Mutating a minibinder against an ATPase nucleotide-binding domain

The target is an ATPase F1/V1/A1 complex alpha/beta subunit nucleotide-binding domain-containing protein from Bacilli.

Target sequence: MICIYVAIGQKESTVRGVVETLRKHGALDYTIVVTASASQPAPLLYLAPYAGVTMGEEFMYNGKHVLVVYDDLSKQAAAYRELSLLLRRPPGREAFPGDVFYLHSRLLERAAKLDDEKGVLSQHCLS

Starting minibinder: SEEEAHRMILSITRFVARGGSTQTKLDYLTPAFDIYQNPDKDFAREILNTARESMRRPDPAALRLIDRFLGELN

The predicted pose of the binder on its target:
């Protein structure tokens, strides 16, 4: 099994703590950590989860069982809202048609289970 | 810095274009284009060209989206 931990908008010290916990439990042998720190601009926080999804899809199609964990998508949602207010700001302001709920639904649709010769991709969101 | 963020976004674009499913490419490229199409047309173009150049195999749906977005910048 391959685990991909996606840290979205977390402090570097928090991410280092997660890595240390993974190391102590021997989990770093099968875990990839993807991070977009809290100090990074909103576009990166919004787009970084797609790197995690892509890595998960790559391993799945190579016959691996993969778990992607997002910590956490509320930070991506906050980045999305910041971008909507600043970049797509018409008079009469309106939420993006794929609001936060729809955004996360589309990202999480990538979960799949395949037959014996293919992998499984599972996703989990932390809060 | 903005320059560092742009480099990281291009790196993500390469990963998604090389390894992402068709739907993941579409779901990535649309917001990536939307974010930059007005405030930074040159970077929006660079994202799209990077995605096209990074594909291992032609993905017709993704290529059609890229071509459509490039046309909107002109």
């Amino acid at each position: 099994m391959i685990c991909i931990y996606v840290a979205i908008g977390q402090k570097e010290s928090t991410v280092r703590g997660v890595v240390e916990t993974l190391r102590k439990h021997g989990a770093l042998d099968y875990t990839i950590v993807v991070t977009a720190s809290a100090s990074q601009p909103a576009p990166l926080l919004y787009l970084a989860p797609y790197a995690g999804v892509t890595m998960g899809e790559e391993f799945m199609y190579n016959g691996k069982h993969v778990l992607v964990v997002y910590d956490d998508l509320s930070k991506q949602a906050a980045a999305y809202r910041e971008l909507s207010l600043l970049l797509r700001r018409p008079p009469g302001r309106e939420a993006f048609p794929g609001d936060v709920f729809y955004l996360h639904s589309r990202l999480l649709e990538r979960a799949a289970k395949l037959d014996d010769e293919k992998g499984v991709l599972s996703q989990h969101c932390l809060s | 810095s903005e320059e560092e963020a742009h480099r990281m976004i291009l790196s993500i674009t390469r990963f998604v274009a090389r390894g992402g499913s068709t739907q993941t490419k579409l779901d990535y490229l649309t917001p990536a284009f939307d974010i930059y199409q007005n405030p930074d047309k040159d970077f929006a173009r660079e994202i799209l060209n990077t995605a096209r150049e990074s594909m291992r195999r032609p993905d017709p749906a993704a290529l059609r989206l890229i071509d459509r977005f490039l046309g909107e910048l002109n």

All structures and effects on binding described here are computed, not measured.

The first mutant, S21T, leaves predicted binding about the same and is not kept. The binder's loop residue Ser21 hydrogen-bonds to target Glu57 through both backbone and side chain. Threonine preserves these bonds and adds packing against target Glu57 and Tyr61, without evident benefit.

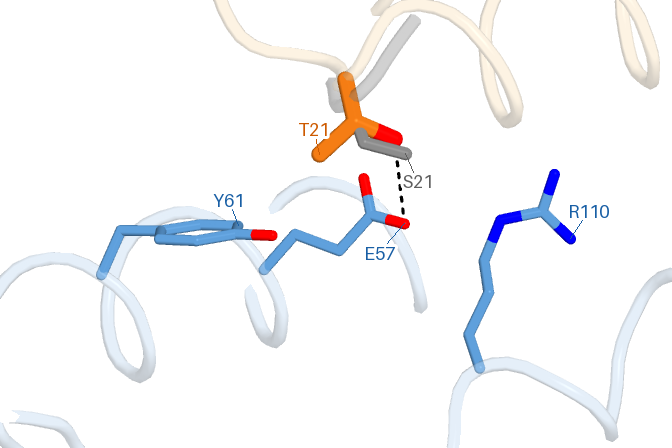
S21T is shown with the old side chain in gray, the new one in orange, and target Glu57, Tyr61 and Arg110 in blue. Dashes in these pictures mark polar contacts in a single prediction; the description keeps to bonds found in a majority of the models.

The D27A mutant is expected to be a weaker binder than the starting design. Asp27, in the binder's second helix, forms salt bridges with target Arg106 and Arg110, whereas alanine only grazes target Tyr50. Hydrogen bonds from binder Gln23 and Thr24 to Arg110 also disappear, suggesting that the mutation disrupts a polar network and offers little in return.

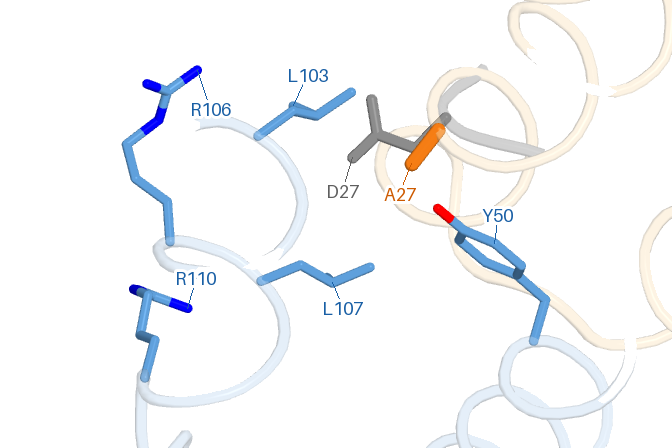
D27A is shown with target Tyr50, Arg106 and Arg110.

Combining F15E, T24D, D27P and A32G has a strongly negative predicted effect. In the starting design, binder Phe15 and Ala32 rest against target Met55 and Leu47, respectively, and binder Thr24 hydrogen-bonds to target Glu57 and Arg110. The mutant cannot be placed reliably on the target. Charge beside Met55, repulsion from Glu57 and a helix destabilized by proline and glycine are all plausible causes.

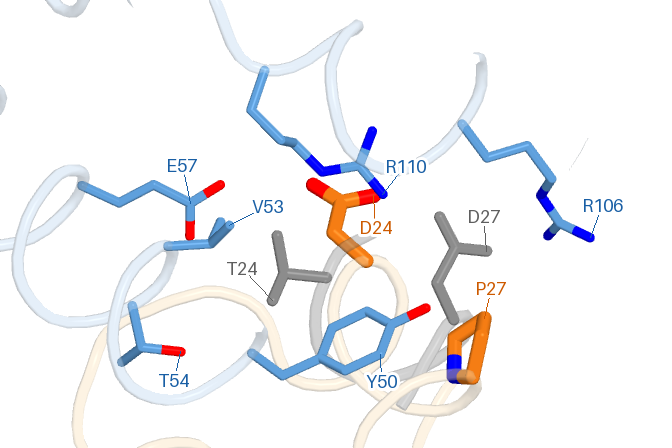
T24D and D27P are overlaid on the earlier pose, near target Glu57, Arg106 and Arg110.

A mutant with F15V, T24S and Y36P scores far below the starting design. Its binding mode is uncertain, so only the old contacts offer clues. Smaller side chains at binder positions 15 and 24 may fit less closely against target Met55 and Glu57. Proline removes the ring that lies against target Pro43 and may distort the second helix.

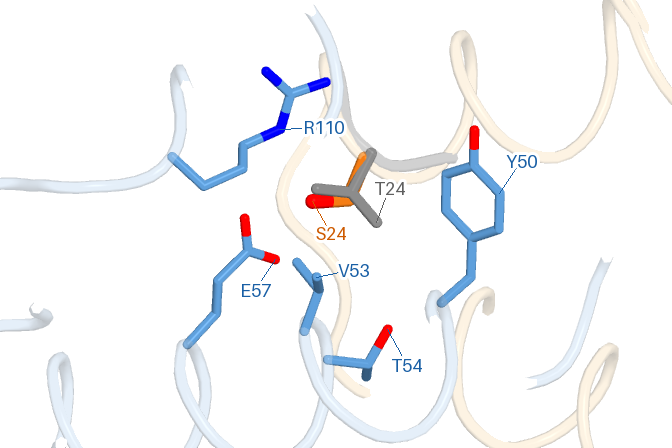
T24S is superimposed on the earlier pose beside target Glu57 and Arg110.

With M8K, predicted binding is stronger, and this mutant becomes the best design so far. Both methionine and lysine at this first-helix position lie against target Leu44, so the contacts do not explain the gain. The site may suit a side chain with a hydrocarbon stem for packing and a polar tip that can face water.

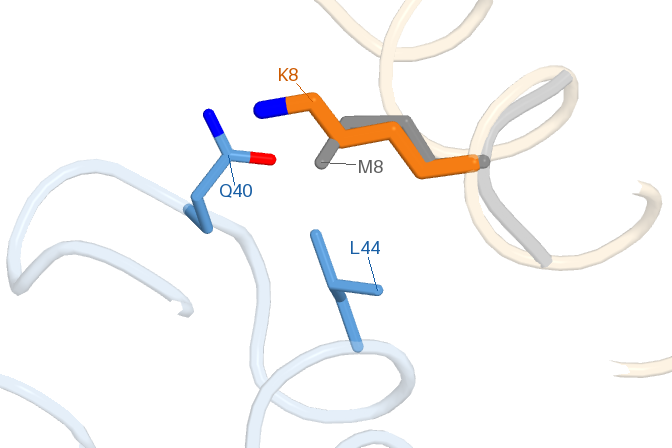
M8K is shown beside target Gln40 and Leu44.

Adding G19N to that design is predicted to be damaging, so glycine stays. At this position, late in the binder's first helix, both residues make only marginal contact with target Thr54 and Glu58. The contacts leave the loss unexplained.

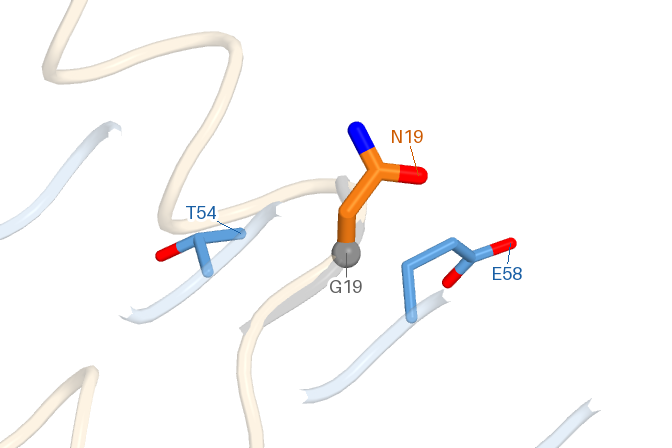
G19N appears with target Thr54 and Glu58.

The combination of F15L, P31A and P60F is predicted to be advantageous, and all three mutations are carried forward. In the binder's first helix, Leu15 covers target Ala51, Thr54 and Met55, as phenylalanine does. Binder Ala31 touches target Tyr46 more lightly than proline, and Phe60, in the fourth helix, has no consistent target contact. The backbone hydrogen bond from binder Gln23 to target Arg110 is lost. Removing a proline from within the second helix may stabilize it, although the individual contributions cannot be separated.

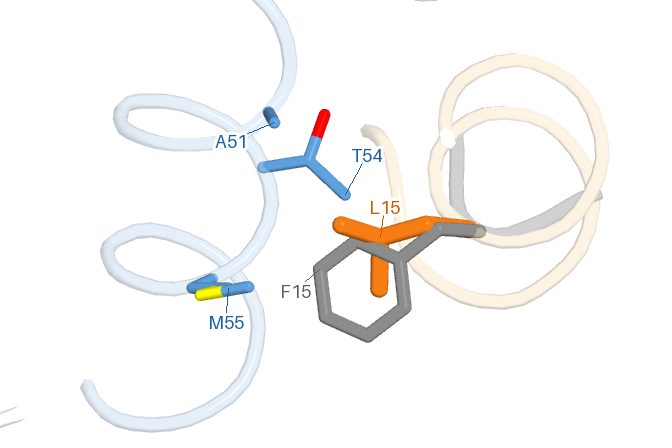
F15L is shown against target Ala51, Thr54 and Met55.

Together, L15M, D27Y and P39A are predicted to be tolerated, with no gain, and the best design so far stands. Binder Met15 covers the same patch as leucine, and Ala39, in a loop, brushes target Leu87. Binder Tyr27 gives up the salt bridges but packs against target Tyr50 and Arg106, which may offset their loss.

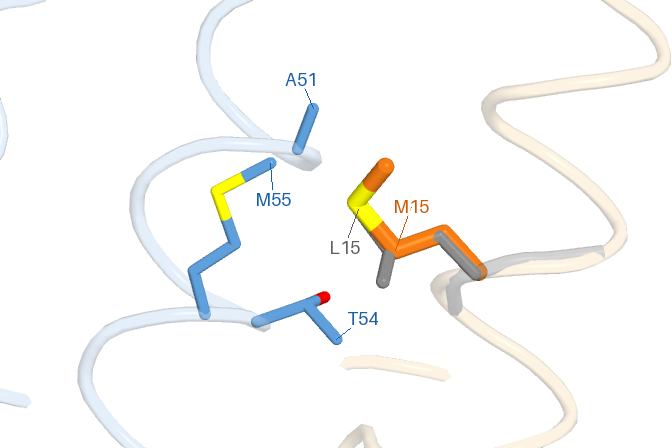
L15M is drawn with target Ala51, Thr54 and Met55.

For K8R, D27S and D34E together, the predicted effect is roughly neutral, and none is retained. Binder Ser27 trades the salt bridges for a hydrogen bond to target Tyr50. Binder Arg8 stays against target Leu44 and hydrogen-bonds to the backbone of target Thr35. In the second helix, Glu34 packs against target Phe96 and Gln23 gains a hydrogen bond to target Arg110. Asp27 thus seems replaceable when other contacts compensate.

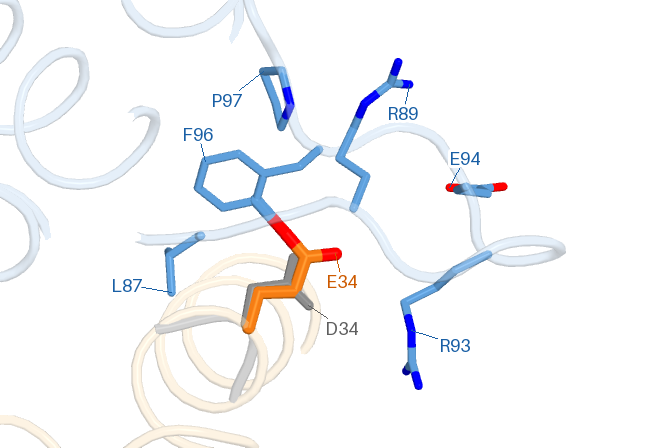
D34E is shown among target Leu87, Arg89, Phe96 and Pro97.

The mutant carrying D27T, Y28L, T30V and I35V is expected to be a much weaker binder than the best design so far. No trustworthy bound arrangement emerges. Before mutation, binder Tyr28 lies against target Leu47 and Tyr50, Thr30 against target Pro97, and Ile35 against target Pro43, Tyr46, Leu47 and Leu83. Shrinking Tyr28 and Ile35 while removing the Asp27 salt bridges may leave the second helix too little to grip with.

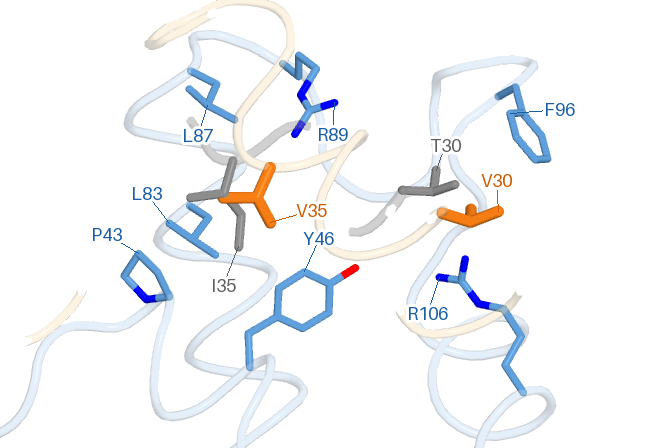
I35V and T30V are shown with target residues including Pro43, Tyr46, Leu83 and Phe96.

A mutant combining A5V, S21T, T24R and Q37I scores above the best design so far and replaces it. Where binder Thr24 offers a hydrogen bond to target Glu57, the longer, positively charged Arg24 forms a salt bridge. It also packs along target Val53, Glu57 and Leu107 and hydrogen-bonds to the backbone of target Arg106 and Leu107.

Elsewhere in the binder, Val5 keeps alanine's contact with target Pro41, Thr21 exchanges the bonds to Glu57 for packing against target Tyr61, and position 37 still has no lasting target contact. Binder Asp27 loses its salt bridge to target Arg110. Arg24 is a plausible contributor to the gain, but no mutant tests it alone.

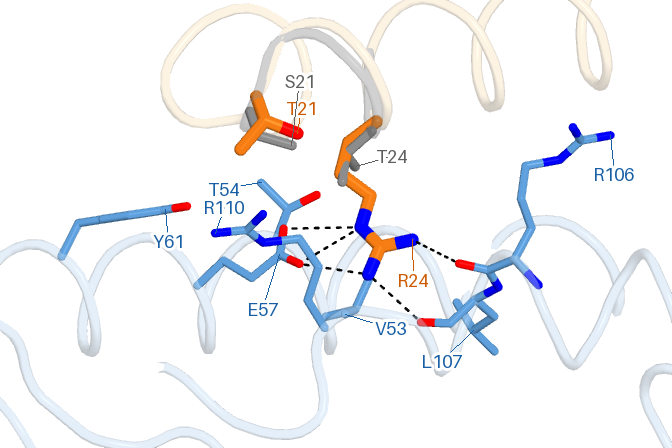
T24R and S21T are shown with target Val53, Glu57, Tyr61, Arg106 and Leu107.

Predicted binding is far weaker when Y36P is added to this design. Binder Tyr36 leans on target Pro43, while proline makes no persistent contact. Proline also lacks the backbone amide hydrogen used in helical hydrogen bonding, so both lost packing and a disturbed second helix may contribute.

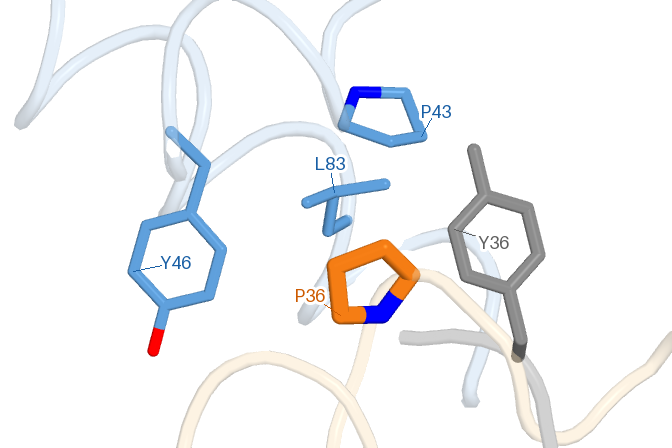
Y36P is shown near target Pro43, Tyr46 and Leu83, with the old binder overlaid on the new pose.

The mutations A32D, R56Q and F69M are together predicted to be severely damaging. Binder Asp32 still meets target Leu47, but places a charge against a hydrophobic side chain, probably at a cost in lost hydration. Replacing the binder's loop residue Arg56 removes a salt bridge with target Glu58, and binder Ile35 loses contact with target Leu87. Position 69, in the fourth helix, has no regular target partner before or after. The loss cannot be assigned to one mutation.

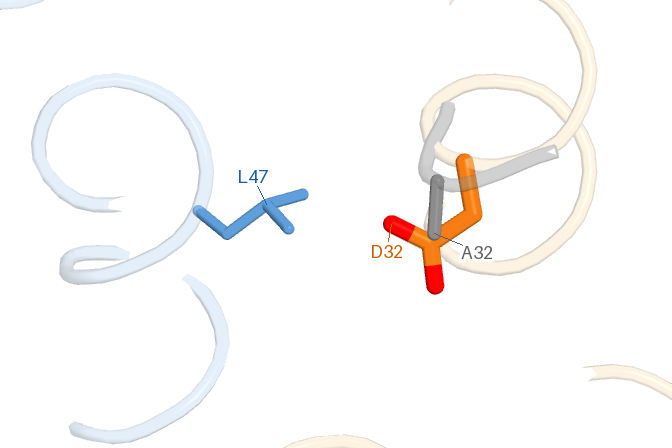
A32D is shown next to target Leu47.

The K8Q mutant scores about level with the best design so far, and lysine stays. Binder Gln8 keeps the contact with target Leu44 and adds a hydrogen bond to target Gln40. This fits a preference for a long side chain with a polar tip, and suggests that positive charge is unnecessary.

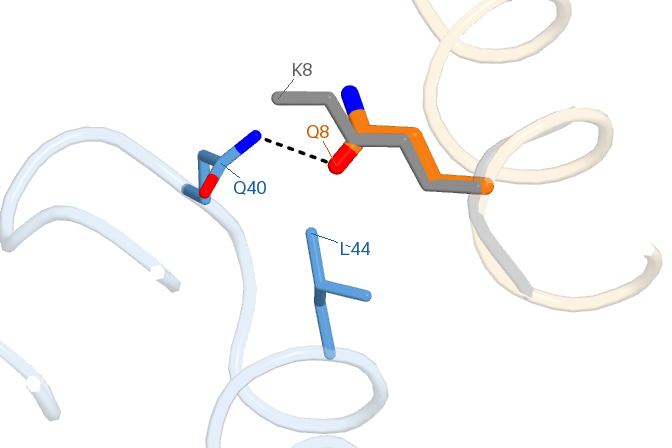
K8Q appears beside target Gln40 and Leu44.

G19H is predicted to be tolerated, but brings no improvement and is not kept. Binder His19 rests against target Glu58, which glycine hardly reaches. The earlier loss with asparagine is therefore unlikely to reflect a simple lack of room, although the two mutants have different parent designs.

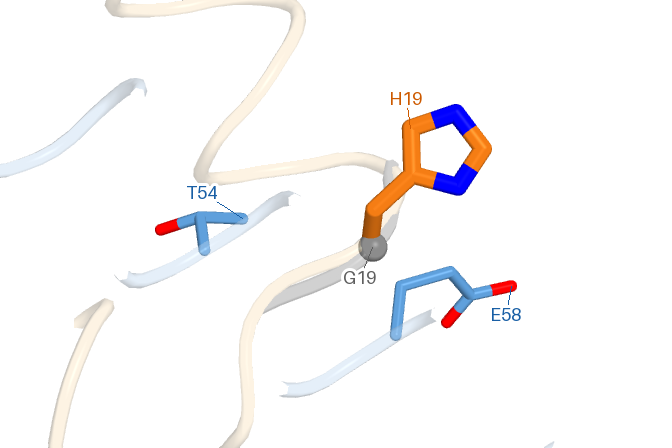
G19H is drawn with target Thr54 and Glu58.

The A32I mutant scores far below the best design so far. Isoleucine still touches target Leu47, but binder Ile35 loses its contacts with target Pro43 and Leu47, and binder Val16 parts from target Tyr50. The bulkier, branched side chain probably wedges the surfaces apart. Added bulk could also contribute to the result for the mutant containing A32D.

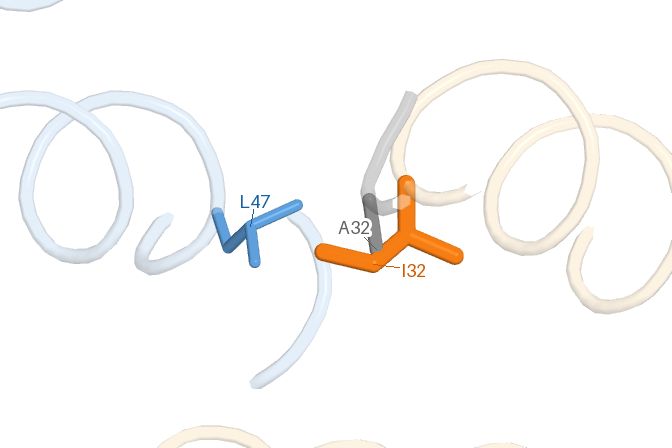
A32I is shown against target Leu47.

The best design overall carries A5V, M8K, F15L, S21T, T24R, P31A, Q37I and P60F. It is expected to be a much stronger binder than the starting design, and its interface is modelled with confidence.

Final sequence: SEEEVHRKILSITRLVARGGTTQRKLDYLTAAFDIYINPDKDFAREILNTARESMRRPDFAALRLIDRFLGELN

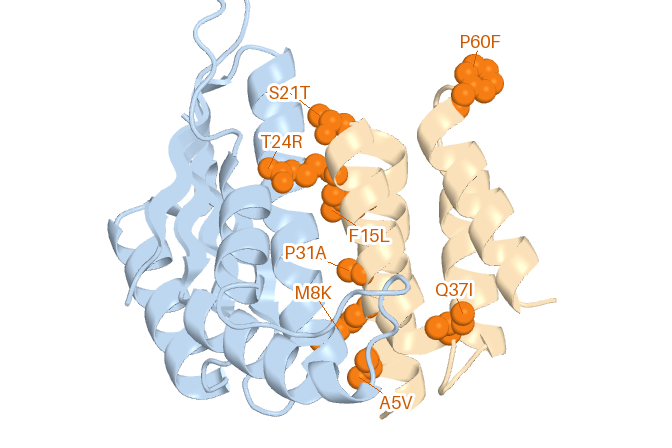
The final complex is shown with the target in pale blue, the binder in pale orange and the mutated side chains as orange spheres.

The predictions favor a binder whose first two helices cover the target's largely hydrophobic surface from Pro41 to Met55. The first helix supplies nonpolar Val5, Ile9, Ile12, Leu15 and Val16, with a polar-tipped lysine or glutamine at position 8. The second supplies large side chains at Tyr28, Ile35 and Tyr36 and small ones at Ala31 and Ala32. Around this core, binder Arg24 and Arg56 pair with target Glu57 and Glu58, and binder Asp27 with target Arg106.

The predictions argue against proline at binder position 36, extra bulk and probably charge at 32, asparagine at 19, and removing Asp27 without compensating contacts. With less certainty, because the mutations come in groups, they also disfavor shrinking Tyr28 and Ile35 or placing acidic residues at positions 15 and 24.